Engineer: The target is a histidine-containing phosphotransfer domain-containing protein from Colwelliaceae: MSVETEQASHYLDLELLQGYLDSLGKAIVEQMFSLYSQQVEIYLHDIERAQVNDSLADWQEHCHKMKGAAASVGMCKLHGQLKLLEKTAASQQQKAVLLTELKLANGQAMLAFKDWLASH

The starting nanobody, numbered sequentially along the chain, is: DVQLVESGGGLVQPGGSLRLSCAASGFTSRIPLESWFRQAPGKEREFIGAINIESGMTYYADSEKGRFTISRDNSKNTLYLQMNSLRPEDTAVYYCAALARKSPNSRENPKYWGQGTLVTVSS

Co-folded model of the target and the binder:
């Protein structure tokens, strides 16, 4: 993809990430992404179990945790989506659809981060 | 008006432990990351590790594995560095730092530094 900063800024808080890169270096920013990638799989699993068990409390707790993780690595679009999901009134069945969309959005955010990091 | 004040440095024998504190004041929600650095005599400043204030996630330099632990008490706005199994090579001035978000009107990323606290590891 071209160096379309506008496209990356849909997914990523570029001011935050550039600050990380300038102050801490690429190796640490790579560590941030690696740790997010490991942790988010746990959060998505826990959100899925909350949906299967129809547990509002677990759904909100795990969406909240994933929301914080997304914010910490500057995934601003994903963060906004999780903010809405955390407080949704959706049914158990509707949450299954929302979870599928969340997994896709997470993949898009991670791809955007990976591409941004590779070009820096 | 962010201020960072380190404390807890001093003389310690090899093998000992020491906990450093960094009290923060004047913080806004714009500062997501706090970190520890050190500078030994005649050497460049070295990154030790960092913590994201909201998520609690910690990051460490590859060279710092297992002896040092970063934590934060958000209710006290205080960052900690727990150092165990200290060696003479750990003798350095230890600094805390805070990364501010880059402003749209600025090409610089402000970074706030404490004054440093000296840790001397010697028998």
């Amino acid at each position: 993809m071209s160096v379309e900063t506008e496209q990356a800024s849909h997914y990523l808080d570029l001011e935050l990430l550039q600050g990380y890169l300038d102050s801490l270096g690429k190796a640490i920013v790579e560590q941030m992404f690696s740790l997010y990638s490991q942790q988010v799989e746990i959060y998505l699993h826990d959100i899925e179990r909350a949906q299967v068990n129809d547990s509002l409390a677990d759904w909100q707790e795990h969406c909240h945790k994933m929301k914080g993780a997304a914010a910490s690595v500057g995934m601003c679009k994903l963060h906004g989506q999780l903010k809405l999901l955390e407080k949704t009134a959706a049914s158990q069945q509707q949450k299954a659809v929302l979870l599928t969309e969340l997994k896709l959005a997470n993949g898009q955010a991670m791809l955007a981060f990976k591409d941004w990091l590779a070009s820096h | 008006d962010v201020q960072l004040v380190e404390s807890g440095g001093g003389l310690v024998q090899p093998g000992g432990s020491l906990r450093l504190s960094c009290a923060a004041s004047g913080f806004t929600s714009r500062i997501p990351l706090e970190s520890w650095f050190r500078q030994a005599p005649g050497k460049e400043r070295e990154f030790i590790g960092a913590i994201n204030i909201e998520s609690g996630m910690t990051y460490y330099a590859d060279s710092e594995k297992g002896r040092f632990t970063i934590s934060r008490d958000n209710s006290k706005n205080t960052l900690y560095l727990q150092m165990n199994s200290l060696r003479p090579e750990d003798t350095a001035v230890y600094y805390c730092a805070a990364l501010a978000r880059k402003s749209p009107n600025s090409r610089e990323n402000p970074k706030y530094w404490g004054q440093g606290t000296l840790v001397t590891v010697s028998s």

Analyst: All structures and outcomes here come from computed predictions, and none is measured.

Engineer: What does Met57Gly do in the binder's CDR2?

Analyst: Predicted affinity decreases. Met57 rests against target Leu35, and glycine has no side chain to replace that hydrophobic contact. This is a likely cause, though the mutant's pose is uncertain.

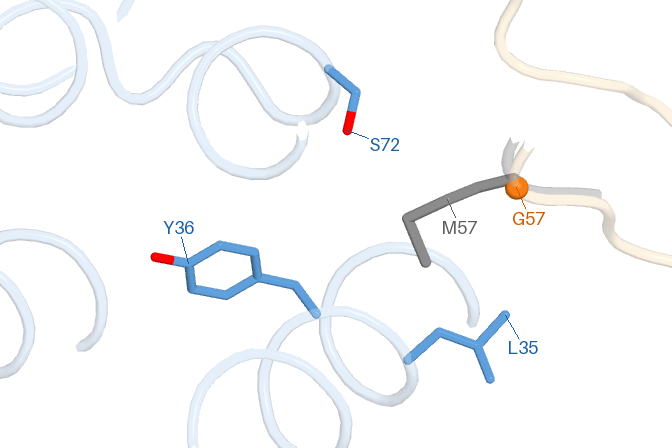
Met57Gly overlaid on the reference pose, with the old side chain gray, the new residue orange and target Leu35, Tyr36 and Ser72 blue. Each close-up shows one of several predicted models, with close polar atoms joined by dashes; some don't hold up in repeat predictions, and the text doesn't count them.

Engineer: And Tyr59Leu, in the same loop?

Analyst: It scores below the reference. Tyr59 spans target Gln31, Met32 and Leu35. The mutant cannot be placed reliably, but leucine may be too small to cover that patch.

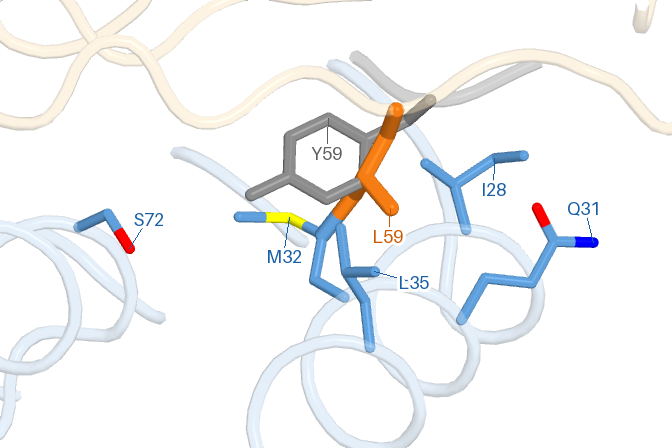
Tyr59Leu beside target Ile28, Gln31, Met32 and Leu35.

Engineer: What about Thr58Ile in CDR2, with Leu99Gln and Asn109Met in CDR3?

Analyst: A large predicted loss. In the reference, Thr58 grazes target Gln31 and Leu35, Leu99 covers target Gly19 and Tyr20, and Asn109 also meets that glycine. With simultaneous swaps and no dependable pose, the cause stays open.

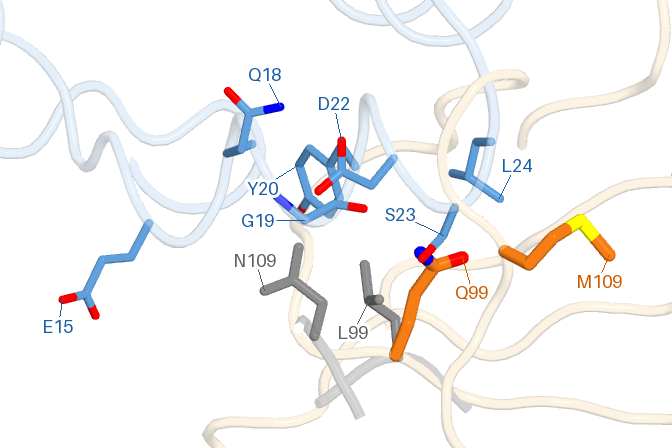
Leu99Gln and Asn109Met overlaid on the reference pose, near target Gly19 and Tyr20.

Engineer: How does Lys102Tyr in CDR3 fare?

Analyst: It is predicted to bind more weakly. Lys102 only brushes target Glu15, and the mutant's placement is unclear, so contacts explain little. Lost charge attraction is one possibility.

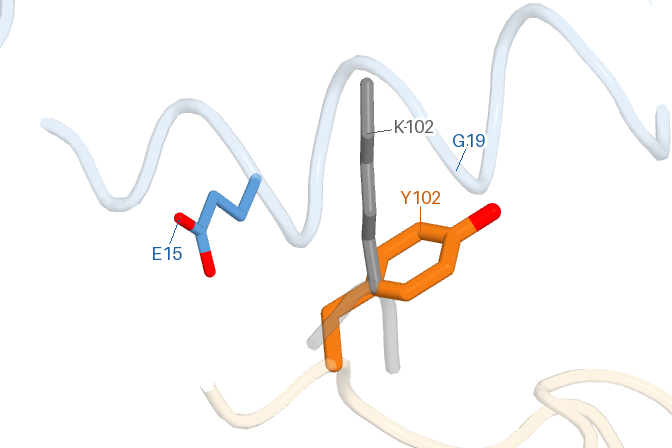
Lys102Tyr with target Glu15 and Gly19.

Engineer: And Leu99Asp alone?

Analyst: Predicted affinity decreases sharply, and the pose is unresolved. Burying a carboxylate where leucine meets target Gly19 and Tyr20 would probably be costly.

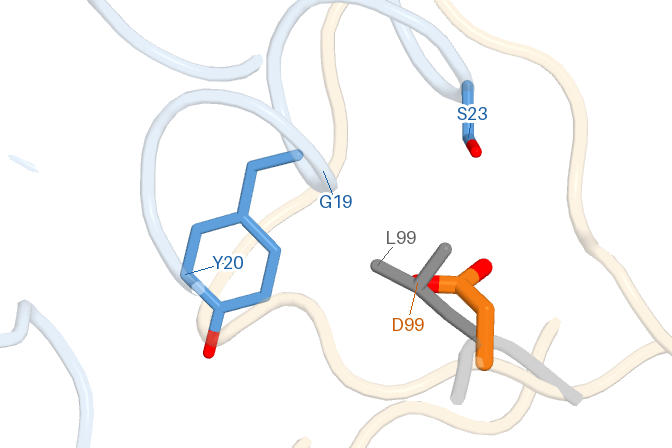
Leu99Asp overlaid on the reference pose, near target Gly19, Tyr20 and Ser23.

Engineer: What happens with Lys111Gln in CDR3?

Analyst: It scores far below the reference. Lys111 lies against target Ser23 and hydrogen-bonds to its backbone. The shorter, neutral glutamine may not sustain that bond, though no reliable pose shows this.

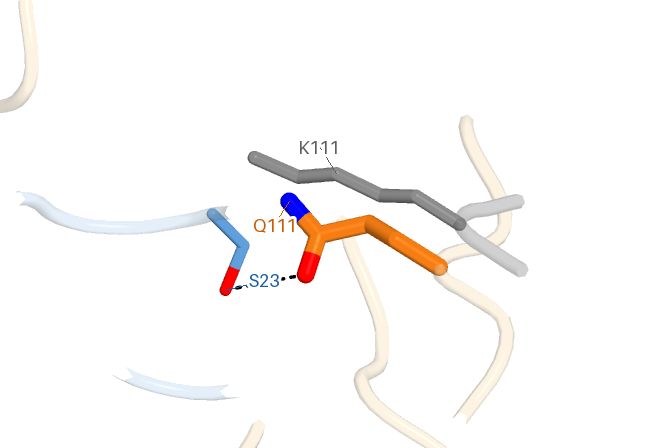
Lys111Gln beside target Ser23.

Engineer: Suppose Pro32Met in CDR1 comes with Leu99Arg and Pro104Ile in CDR3?

Analyst: That is a poorer predicted binder, with uncertain geometry. Pro32 originally touches target Leu16, while Pro104 has no consistent partner. Arginine may suit the hydrophobic site of binder Leu99 badly, but its effect is not isolated.

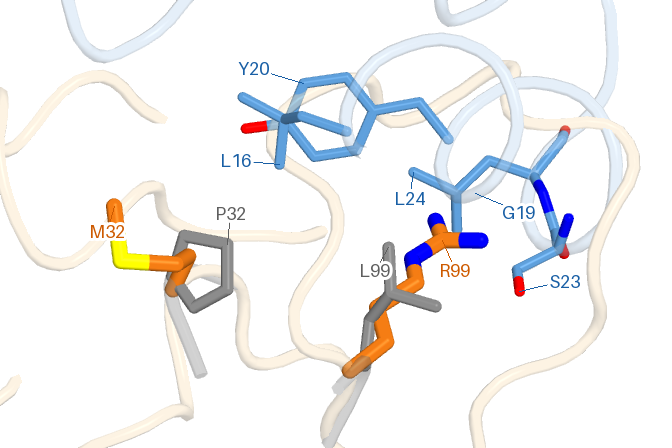
Leu99Arg and Pro32Met overlaid on the reference pose, near target Leu16, Gly19 and Tyr20.

Engineer: And Tyr59Arg with Leu99His?

Analyst: The predicted loss is large. Both swaps put more polar side chains at packing positions, plausibly disturbing contacts around target Met32 and Tyr20. The new contacts cannot be assigned.

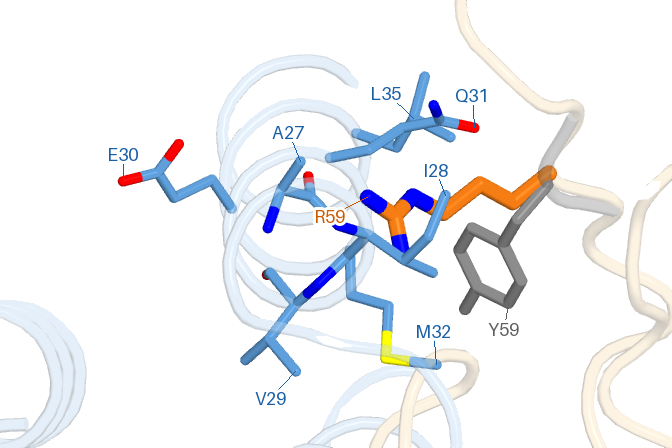
Tyr59Arg overlaid on the reference pose, near target Gln31, Met32 and Leu35.

Engineer: What of Pro32Ser and Leu33Tyr in CDR1, plus Asn109Ser?

Analyst: This mutant is predicted to bind much more weakly. Leu33 nestles among target Tyr20, Leu24 and Met32, where tyrosine may be too bulky. The serines could also weaken packing at target Leu16 and Gly19, and no trustworthy pose settles it.

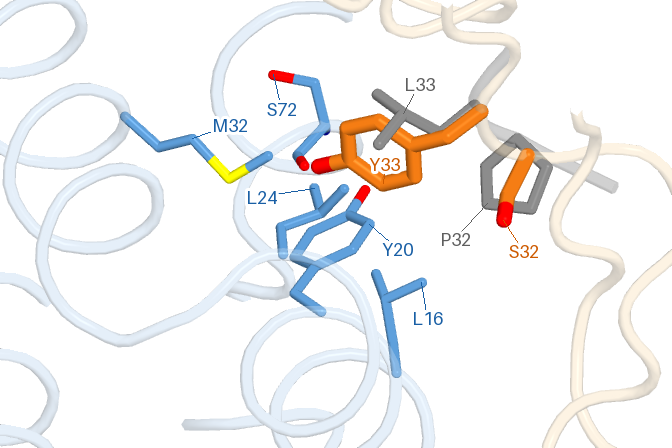
Leu33Tyr and Pro32Ser overlaid on the reference pose, near target Leu16, Tyr20, Leu24 and Met32.

Engineer: How does Lys111Asn compare?

Analyst: It is a far poorer predicted binder, with no clear placement. Like glutamine, asparagine lacks lysine's reach and charge, either of which may matter near target Ser23.

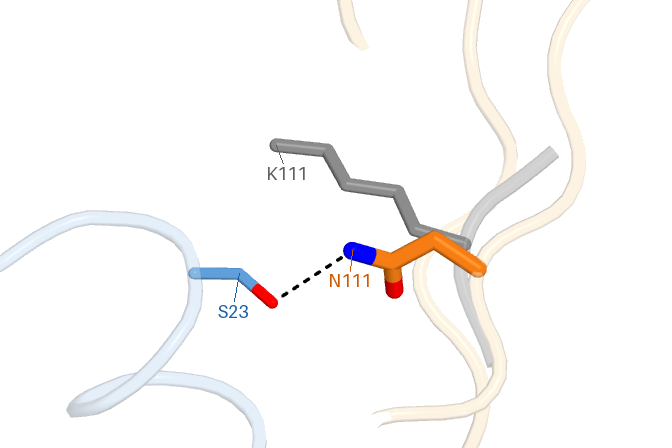
Lys111Asn beside target Ser23.

Engineer: What does Met57Phe do?

Analyst: Predicted affinity increases. Phenylalanine keeps the contact with target Leu35 and adds target Gln39 and Ala69, although binder Tyr59 loses that leucine. Together with the glycine result, this suggests that the site rewards a broad hydrophobic side chain. The mutant becomes the reference.

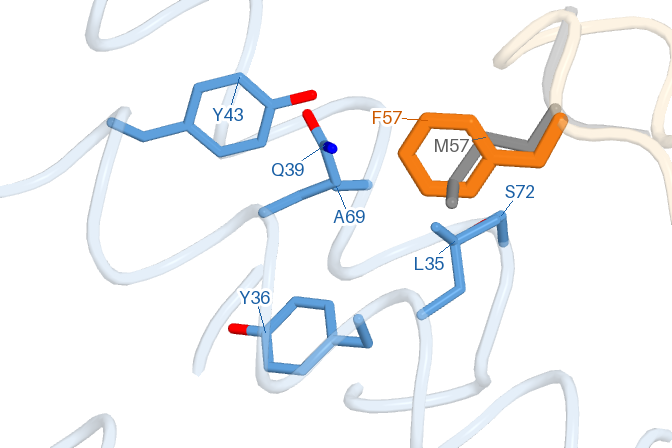
Met57Phe among target Leu35, Gln39 and Ala69.

Engineer: And Leu99Ile?

Analyst: A predicted gain, and it is carried forward. Packing moves from target Gly19 and Tyr20 to target Ser23 and Leu24. Target Glu15 also gains a contact with binder Arg101 and a backbone-to-backbone hydrogen bond with binder Lys102. Isoleucine's branching may seat CDR3 better while keeping the site hydrophobic.

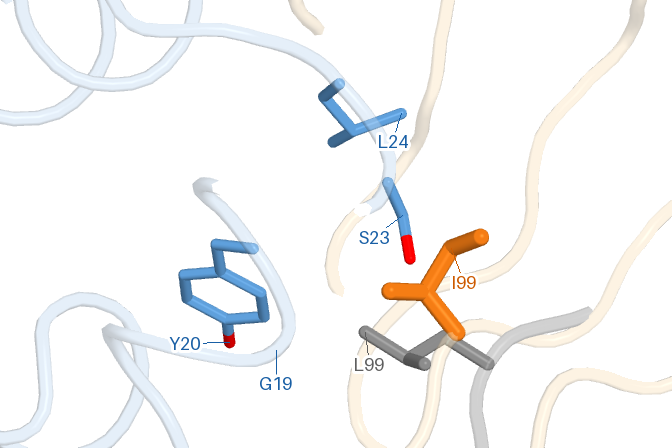
Leu99Ile with target Gly19, Tyr20, Ser23 and Leu24.

Engineer: What about Asn109Val?

Analyst: It scores about level with the reference, which stays. Asn109 now hydrogen-bonds to target Ser23, whereas valine leans on target Glu15 and Leu16. Binder Lys111 gains a hydrogen bond to that serine, but binder Leu33, Ile99 and Arg101 lose some packing, so the changes may cancel.

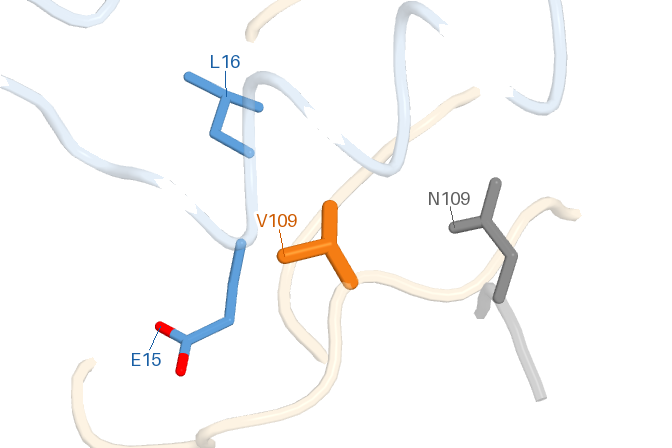
Asn109Val near target Glu15 and Leu16, with the reference overlaid on the mutant's pose.

Engineer: And Pro32Met with Glu54Ala in CDR2?

Analyst: The pair is predicted to bind more tightly and becomes the reference. Methionine retains proline's contact with target Leu16. Glu54 only skims target Gly68, Ala71 and His79, while alanine settles against the glycine, perhaps because a small side chain can approach closely. Binder Lys102 gains a salt bridge to target Glu15, although Ile99 leaves target Ser23 and Leu24. Neither swap can take sole credit.

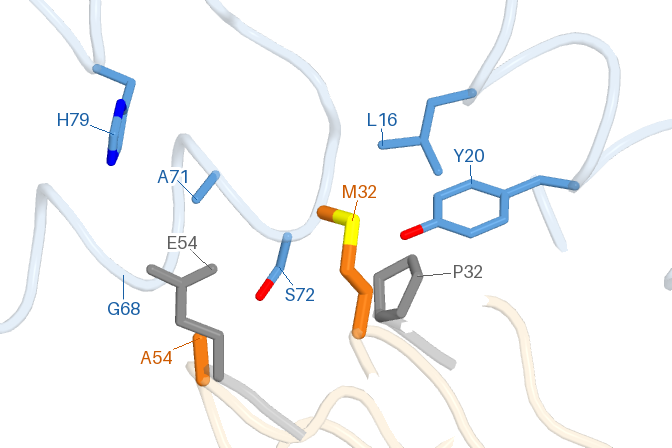
Pro32Met and Glu54Ala with target Leu16, Gly68, Ala71 and His79.

Engineer: How do Met32Ala, Asn52Ala and Asn109Val fare together?

Analyst: They score above the reference, and all are kept. Ala32 still meets target Leu16, Ala52 in CDR2 loosens the contact with target Ser72, and position 109 moves from target Leu16 to Glu15. Hydrogen bonds form from binder Ser55 to target Ser72 and from binder Arg101 to the backbone of target Ala71, while the Lys102 salt bridge goes. Smaller side chains may let the loops settle differently. Asn109Val alone is neutral in the earlier background, so the credit belongs to the set.

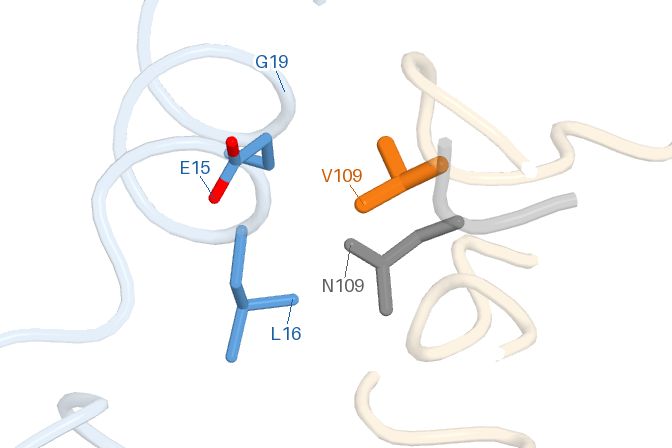
Asn109Val with target Glu15, Leu16 and Gly19.

Engineer: What about Ala52Val, Tyr59Arg and Lys111Ser?

Analyst: Predicted affinity decreases greatly, and the binder shifts. Position 59 abandons target Gln31, Met32 and Leu35, with arginine hydrogen-bonding to the backbone of target Asp22 and Ser23. Val52 meets target Leu24 and Met32, and Ser111 lacks even lysine's by now faint contacts. Binder Phe47, in the framework, loses target Leu24 and Ile28. The new bonds apparently cannot repay the disrupted packing.

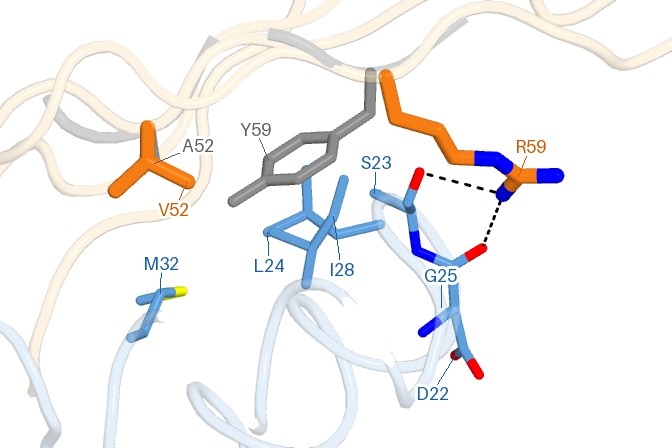
Tyr59Arg and Ala52Val near target Asp22, Ser23, Leu24 and Met32, with the reference overlaid on the mutant's pose.

Engineer: And Ser55Phe, Thr58Asp and Ile99Met?

Analyst: A much poorer predicted binder. Phe55 reaches target Tyr36, Gln39, Ala69 and Ser72 but gives up serine's hydrogen bonds. Asp58 puts a charge near target Leu35, and Met99 adds target Gly19 to isoleucine's contact with target Tyr20. Binder Arg101 trades its bond to target Ala71 for a salt bridge with target Asp13, and Ala32 loses target Leu16. The lost hydrogen bonds may matter, but no swap is isolated.

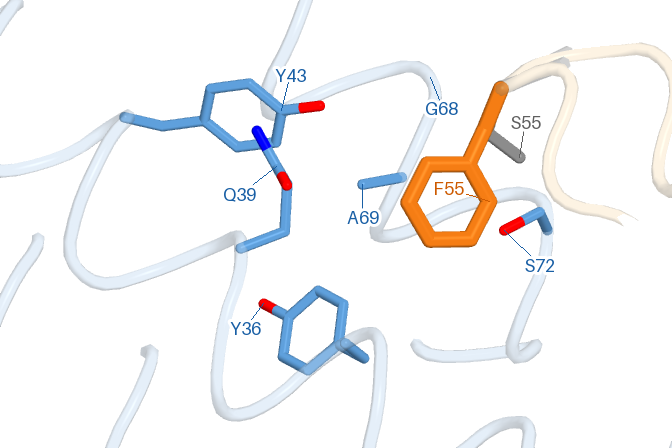
Ser55Phe among target Tyr36, Gln39, Ala69 and Ser72.

Engineer: What does Arg107Asn do in CDR3?

Analyst: Predicted affinity is essentially unchanged, so the reference stays. Either side chain merely grazes target Glu15, which suggests a peripheral position.

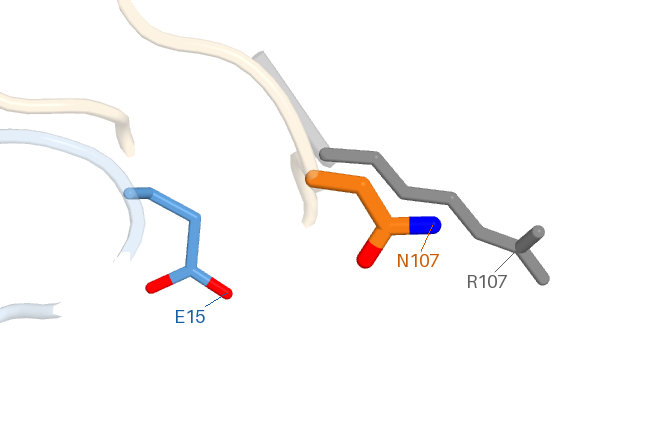
Arg107Asn beside target Glu15.

Engineer: Which design is best overall?

Analyst: The one carrying Pro32Ala, Asn52Ala, Glu54Ala, Met57Phe, Leu99Ile and Asn109Val, which is predicted to bind far more tightly than the start and has a confidently modelled interface: DVQLVESGGGLVQPGGSLRLSCAASGFTSRIALESWFRQAPGKEREFIGAIAIASGFTYYADSEKGRFTISRDNSKNTLYLQMNSLRPEDTAVYYCAAIARKSPNSREVPKYWGQGTLVTVSS

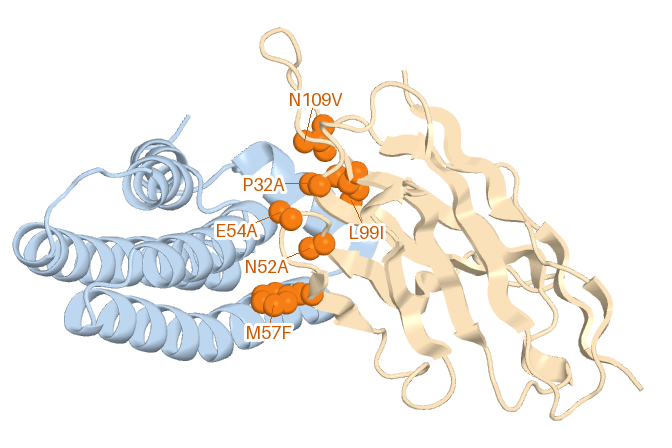
The final complex, with the target pale blue, the binder pale orange and side chains that differ from the start as orange spheres.

Engineer: What does this target want from a binder?

Analyst: The predictions favor hydrophobic cover for its helices. On the binder, that means aromatic Phe57 and Tyr59 around target Leu35, aliphatic Leu33 and Ile99 at target Tyr20, and Phe47, which is never varied, against target Leu24 and Ile28.

Around that core they favor, in combination, alanines at binder positions 32, 52 and 54, with Val109 and Lys102 beside target Glu15. Hydrogen bonds link binder Ser55 to target Ser72, the binder's Tyr60 backbone to target Gln31, and binder Arg101 to the target's Ala71 backbone.

In the binder, they disfavor glycine at 57, leucine at 59, aspartate at 99, tyrosine at 102 and amides in place of Lys111. Other polar residues at 99, arginine at 59 and rings at 33 or 55 also look risky, though that evidence comes only from combined swaps.